Student: Which surface of the target does this nanobody cover?

Tutor: The target is the archaeal signal recognition particle 19 kDa protein, and the modelled site spans a helix face and neighbouring strands and loops. Every structure and binding effect here comes from computation rather than experiment.

Student: Here are the sequences, numbered sequentially rather than by an antibody scheme.

Target: MPDKSKIVIWPIYFDAARSRDEGRMVSREYAINEPNLDMIITASIKSGLKPEIEREKKHPKTWHKPEAAGRILVAKKGSKSATLKKIAGSLKMKYKKQATGKRG

Starting binder: QVQLVESGGGLVQAGGSLRLSCAASGFTVSSYQMHWYRQAPGKEREWVAAIMAGGGSTHYADSVKGRFTISRDNAKNTVYLQMNSLKPEDTAVYYCNVVDYRGSRYYGDYWGQGTQVTVSS

The starting binder has no reliable pose, so its contacts are unknown. Would you keep or drop a design with G103->Y and D109->Q in CDR3?

Tutor: Drop it; predicted binding suffers. Its placement stays uncertain, so no contact explains why.

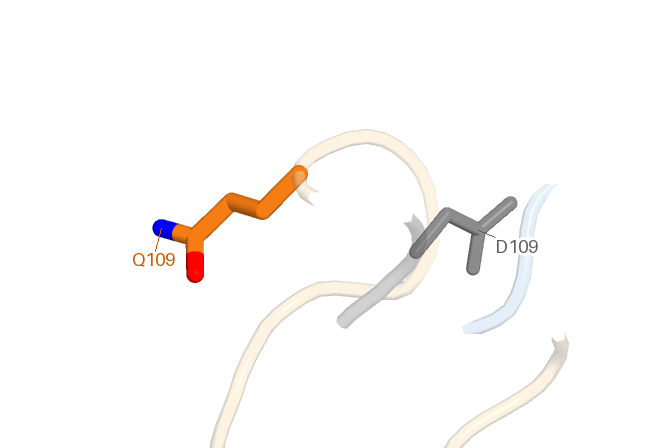
D109->Q, with the old binder overlaid on the new pose, the old side chain gray and the new orange; target residues, otherwise blue, are too distant to appear. In every panel, a dashed line is a polar contact in that particular model; only those that persist from model to model count as bonds in the text.

Student: Can I order S57->Q in CDR2 with S104->E in CDR3 without worrying about losing binding?

Tutor: No, binding is expected to fall below the start's, again without a dependable pose.

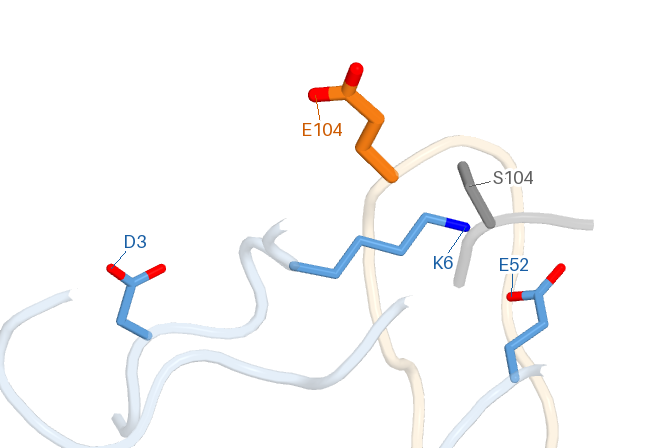
S104->E, with target D3, K6 and E52.

Student: Judge S57->A, G103->R and S104->W together: does binding drop?

Tutor: Yes, it is predicted to drop. The pose remains unresolved, and the start is still the current lead.

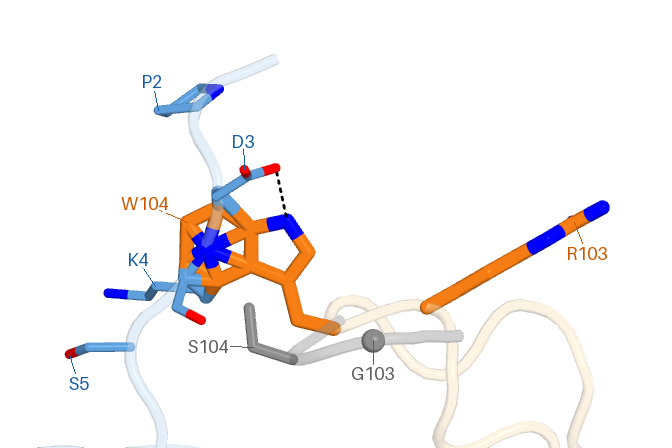
S104->W and G103->R near target P2, D3, K4 and S5, with the old binder overlaid on the new pose.

Student: Tell me whether H59->F in CDR2 with G108->A in CDR3 affects binding.

Tutor: It seems to: predicted binding improves greatly, making this the current lead. A credible pose emerges, with binder F59 against D38 and I41 on the target helix. Phenylalanine plausibly suits the nonpolar I41. Binder A108 makes no lasting contact but may stiffen its loop, so neither substitution earns sole credit.

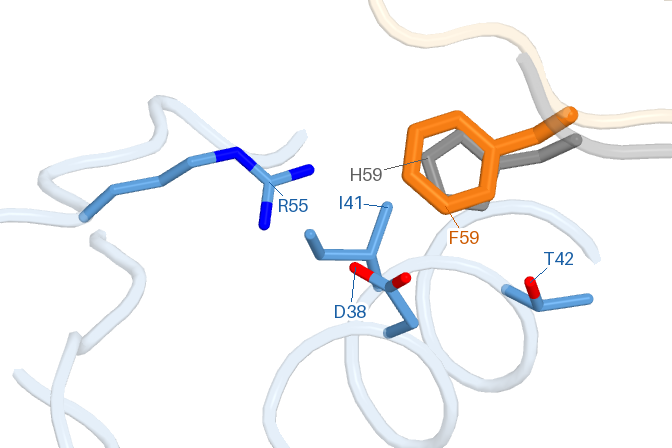
H59->F, with target D38, I41, T42 and R55.

Student: Categorise F59->W with Y107->F: affinity-enhancing, reducing or neutral? F59 has that helix contact, and Y107 in CDR3 rests against target K50.

Tutor: Strongly affinity-reducing, by prediction, and the pose becomes uncertain. Tryptophan may be too bulky there, or the tyrosine hydroxyl may matter.

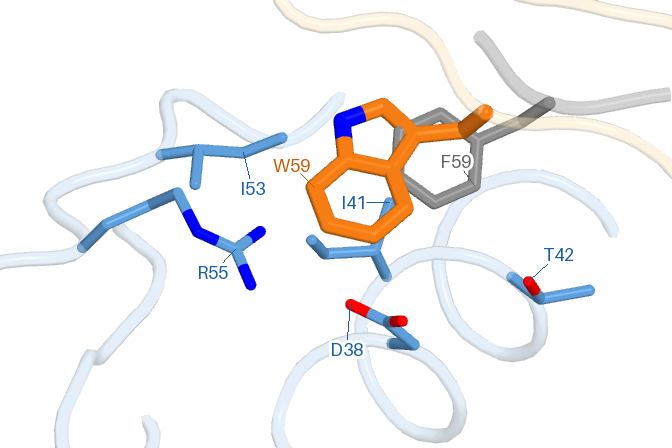
F59->W, with target D38, I41, T42, I53 and R55.

Student: Would you keep M52->V with Y106->Q? M52 in CDR2 lies against target I53, while Y106 in CDR3 has no consistent partner.

Tutor: Drop it; modelled binding suffers badly, with no clear pose. Valine may be too short to reach I53, or Y106 may support its own loop.

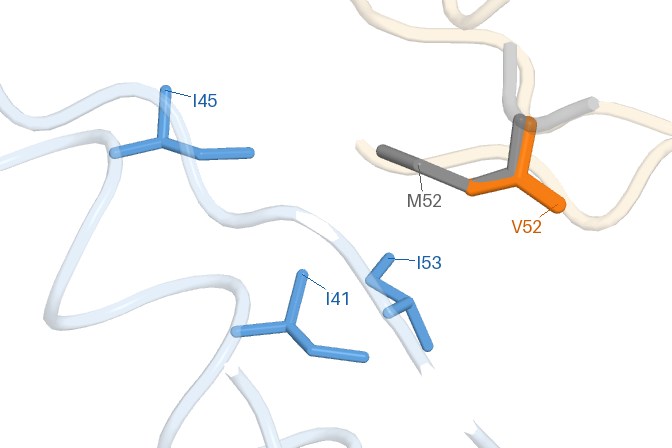
M52->V overlaid on the earlier pose, with target I41, I45 and I53.

Student: Can I safely order F59->H, Y101->N and Y107->D? F59 and Y107 sit as before. Y101 in CDR3 touches target K6, P51 and E52 and hydrogen-bonds to the K50 and P51 backbone.

Tutor: No, expect weaker binding. H59 retains the helix contacts and hydrogen-bonds to target T42, D107 still meets K50, and binder Y106 reaches A75. N101 bonds to the K50 backbone and, through its own backbone, to K6. However, the ring's packing disappears, as does binder N97's hydrogen bond to K50, and those losses may outweigh the gains.

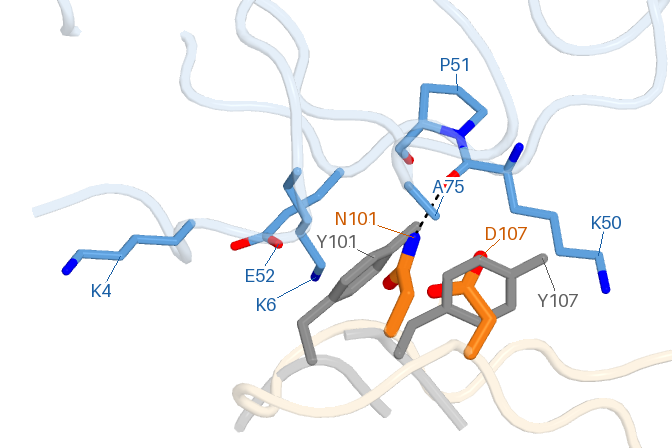
Y101->N and Y107->D, with target K6, K50, P51, E52 and A75.

Student: Judge M52->W, Y101->K and Y106->E, which replace the residues on target I53 and around P51, plus the unpartnered tyrosine. Does binding drop?

Tutor: Yes, sharply in the prediction, leaving no trustworthy pose. Tryptophan could crowd I53, and lysine could be repelled by target K6 and K50.

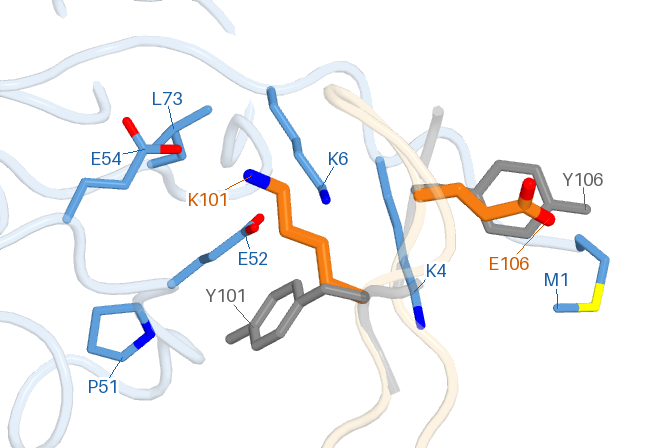
Y101->K and Y106->E overlaid on the earlier pose, with target K4, K6, P51 and E52.

Student: Do Y101->L, R105->G and D109->T affect binding? Beside Y101's contacts around P51, binder R105 grazes target S5 and K6, and D109 grazes K50.

Tutor: They seem to: computed binding weakens greatly and the placement is unclear. Leucine may substitute poorly for a flat ring, and glycine may loosen CDR3.

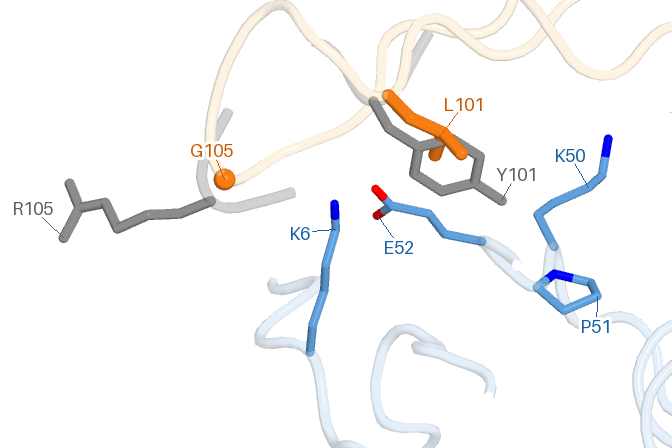
Y101->L and R105->G overlaid on the earlier pose, with target K6, K50, P51 and E52.

Student: Categorise G55->D with F59->Y, both in CDR2. G55 has no stable contact, and F59 leans on target D38 and I41.

Tutor: Predicted to be affinity-enhancing, so this becomes the current lead. D55 forms a salt bridge with target R55, while Y59 keeps the packing and hydrogen-bonds to D38 and R55. Either could help by complementing this charged patch.

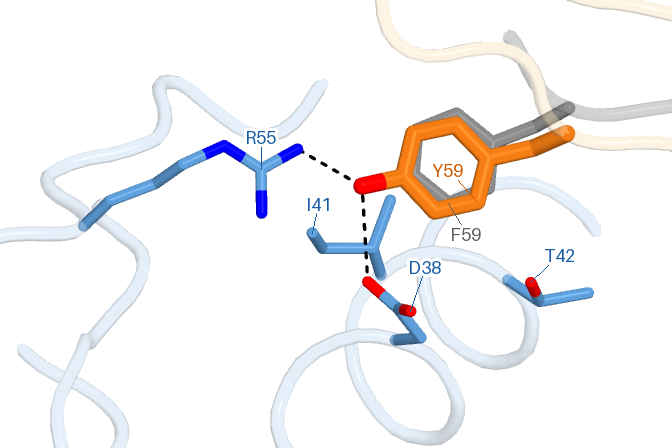
F59->Y, with target D38, I41, T42 and R55.

Student: Keep or drop Y101->F with Y106->P? Y101 now lies along target K50, P51 and E52, with its bonds to their backbone at K50 and P51. Y106 brushes K6 and A75.

Tutor: Drop it; predicted binding suffers severely. The binder shifts, neither new residue holds a contact, and binder Y107 leaves K50. Proline may distort CDR3, or the missing hydroxyl at 101 may matter.

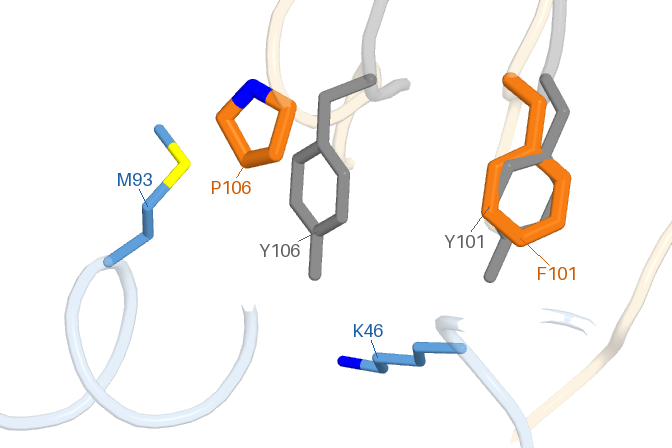
Y101->F and Y106->P, with target K46 and M93 and the old binder overlaid on the new pose.

Student: Can I order Y59->F, Y101->F and G103->N without losing binding? Both tyrosines pack and hydrogen-bond as described, and G103 just skims target K6.

Tutor: Yes, binding is predicted to improve, and this is now the current lead. Both phenylalanines keep the packing without the hydrogen bonds, and N103's backbone bonds to target K6. The hydroxyls look dispensable here, which points to proline as the previous design's likelier problem.

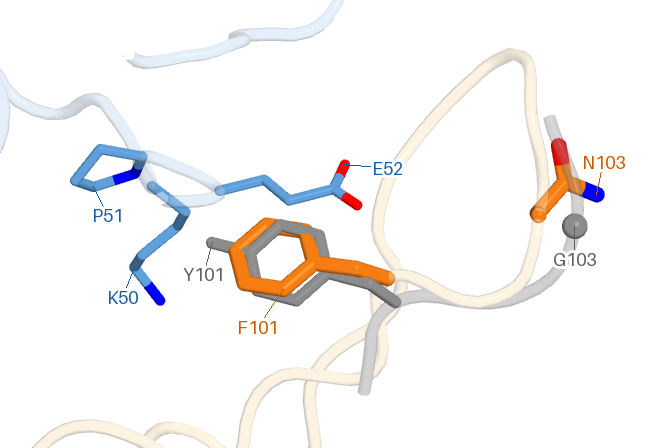
Y101->F and G103->N, with target K50, P51 and E52.

Student: Judge F59->H with V99->I: does binding drop? F59 covers target D38 and I41, and V99 in CDR3 touches K50.

Tutor: Yes, modelled binding drops steeply, with no reliable pose. Histidine may suit I41 less well, or isoleucine may crowd K50.

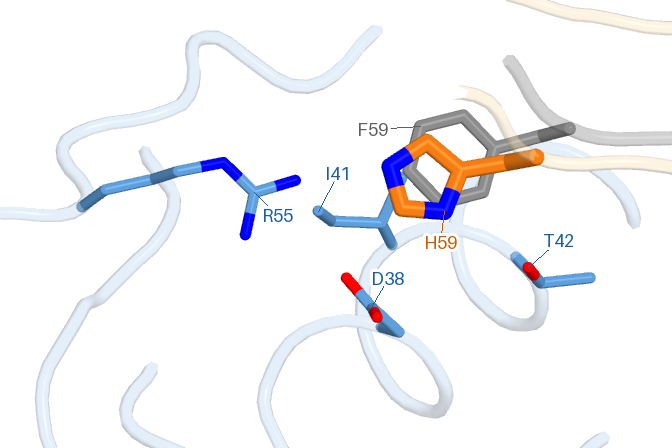
F59->H, with target D38, I41, T42 and R55.

Student: Tell me whether R102->G with Y106->P matters. In CDR3, R102 has no persistent contact and Y106 only grazes target A75.

Tutor: It seems to: predicted binding weakens greatly, and the pose is uncertain. Such sparse contacts don't explain that, though glycine and proline could both alter the loop's shape.

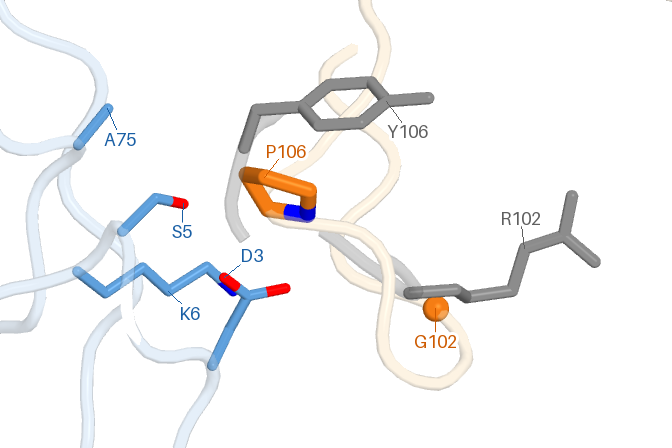
Y106->P and R102->G, with target D3, S5, K6 and A75.

Student: Categorise F59->Y with Y106->F, at those same contacts with the helix and A75.

Tutor: Strongly affinity-reducing in the model, with no settled pose. Tyrosine at 59 appears in an earlier improvement, so suspicion falls on Y106->F, although the surrounding sequence differs.

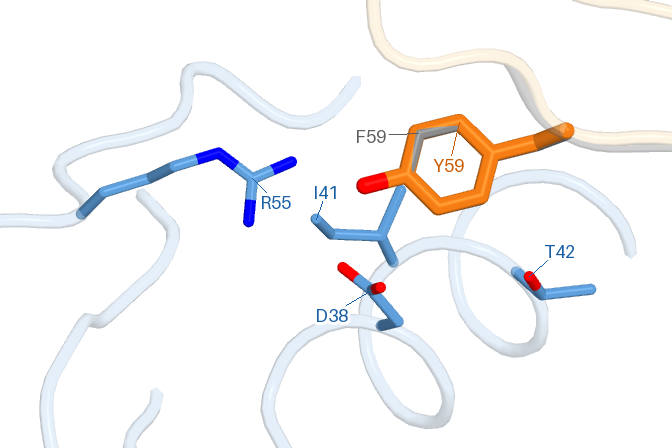
F59->Y overlaid on the earlier pose, with target D38, I41, T42 and R55.

Student: Would you keep F59->V with Y107->R? F59 meets target D38 and I41, and Y107 meets K50.

Tutor: Drop it; computed binding suffers heavily, and no convincing pose remains. Valine may cover too little of the helix, and arginine may repel K50.

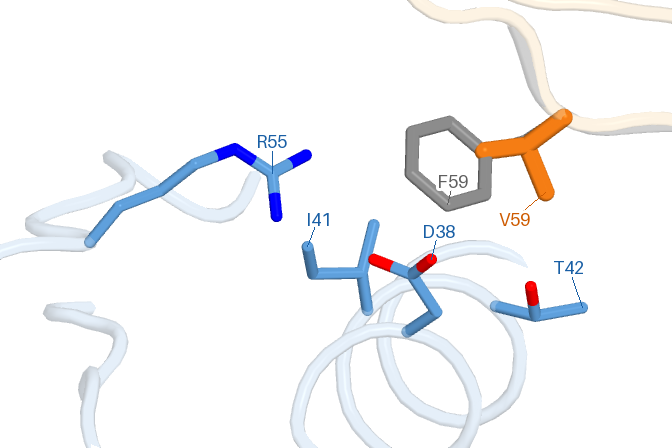
F59->V, with target D38, I41, T42 and R55.

Student: Which design is best overall?

Tutor: The current lead, carrying G55->D, H59->F, Y101->F, G103->N and G108->A. Its predicted binding is far better than the start's, with moderate confidence in the interface.

Final binder: QVQLVESGGGLVQAGGSLRLSCAASGFTVSSYQMHWYRQAPGKEREWVAAIMAGDGSTFYADSVKGRFTISRDNAKNTVYLQMNSLKPEDTAVYYCNVVDFRNSRYYADYWGQGTQVTVSS

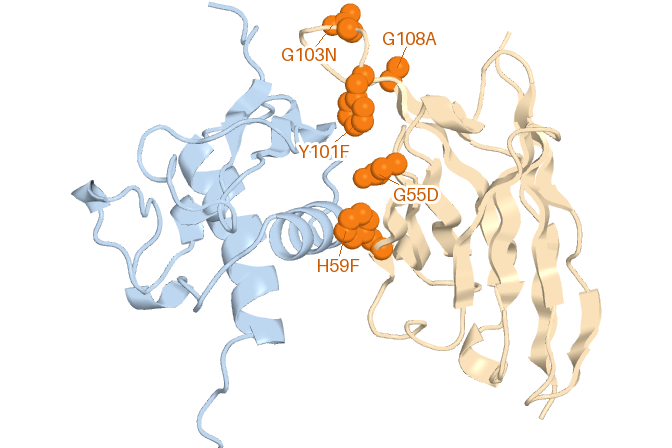
The final complex, with the target pale blue, the binder pale orange and side chains that differ from the start as orange spheres.

Student: What does this target want from a binder?

Tutor: The predictions favor six-membered aromatic rings at binder 59, against target D38 and I41, and at 101, along K50, P51 and E52. The best design has phenylalanine at both. Binder H35, W47 and M52 add packing around target I45 and I53.

They also favor acidic partners for the target's basic residues: binder D55 for R55, D62 for K94 and D109 for K50. That same K50 is packed by binder V99 and Y107 and hydrogen-bonded by N97, while binder N103's backbone engages K6.

Designs fare worse in prediction with histidine, tryptophan or valine at 59, a nonaromatic residue at 101, new glycine or proline in CDR3, or replacements for M52, V99, Y107 or even Y106, which hardly meets the target. Since the substitutions always come in groups, each of these preferences is an inference.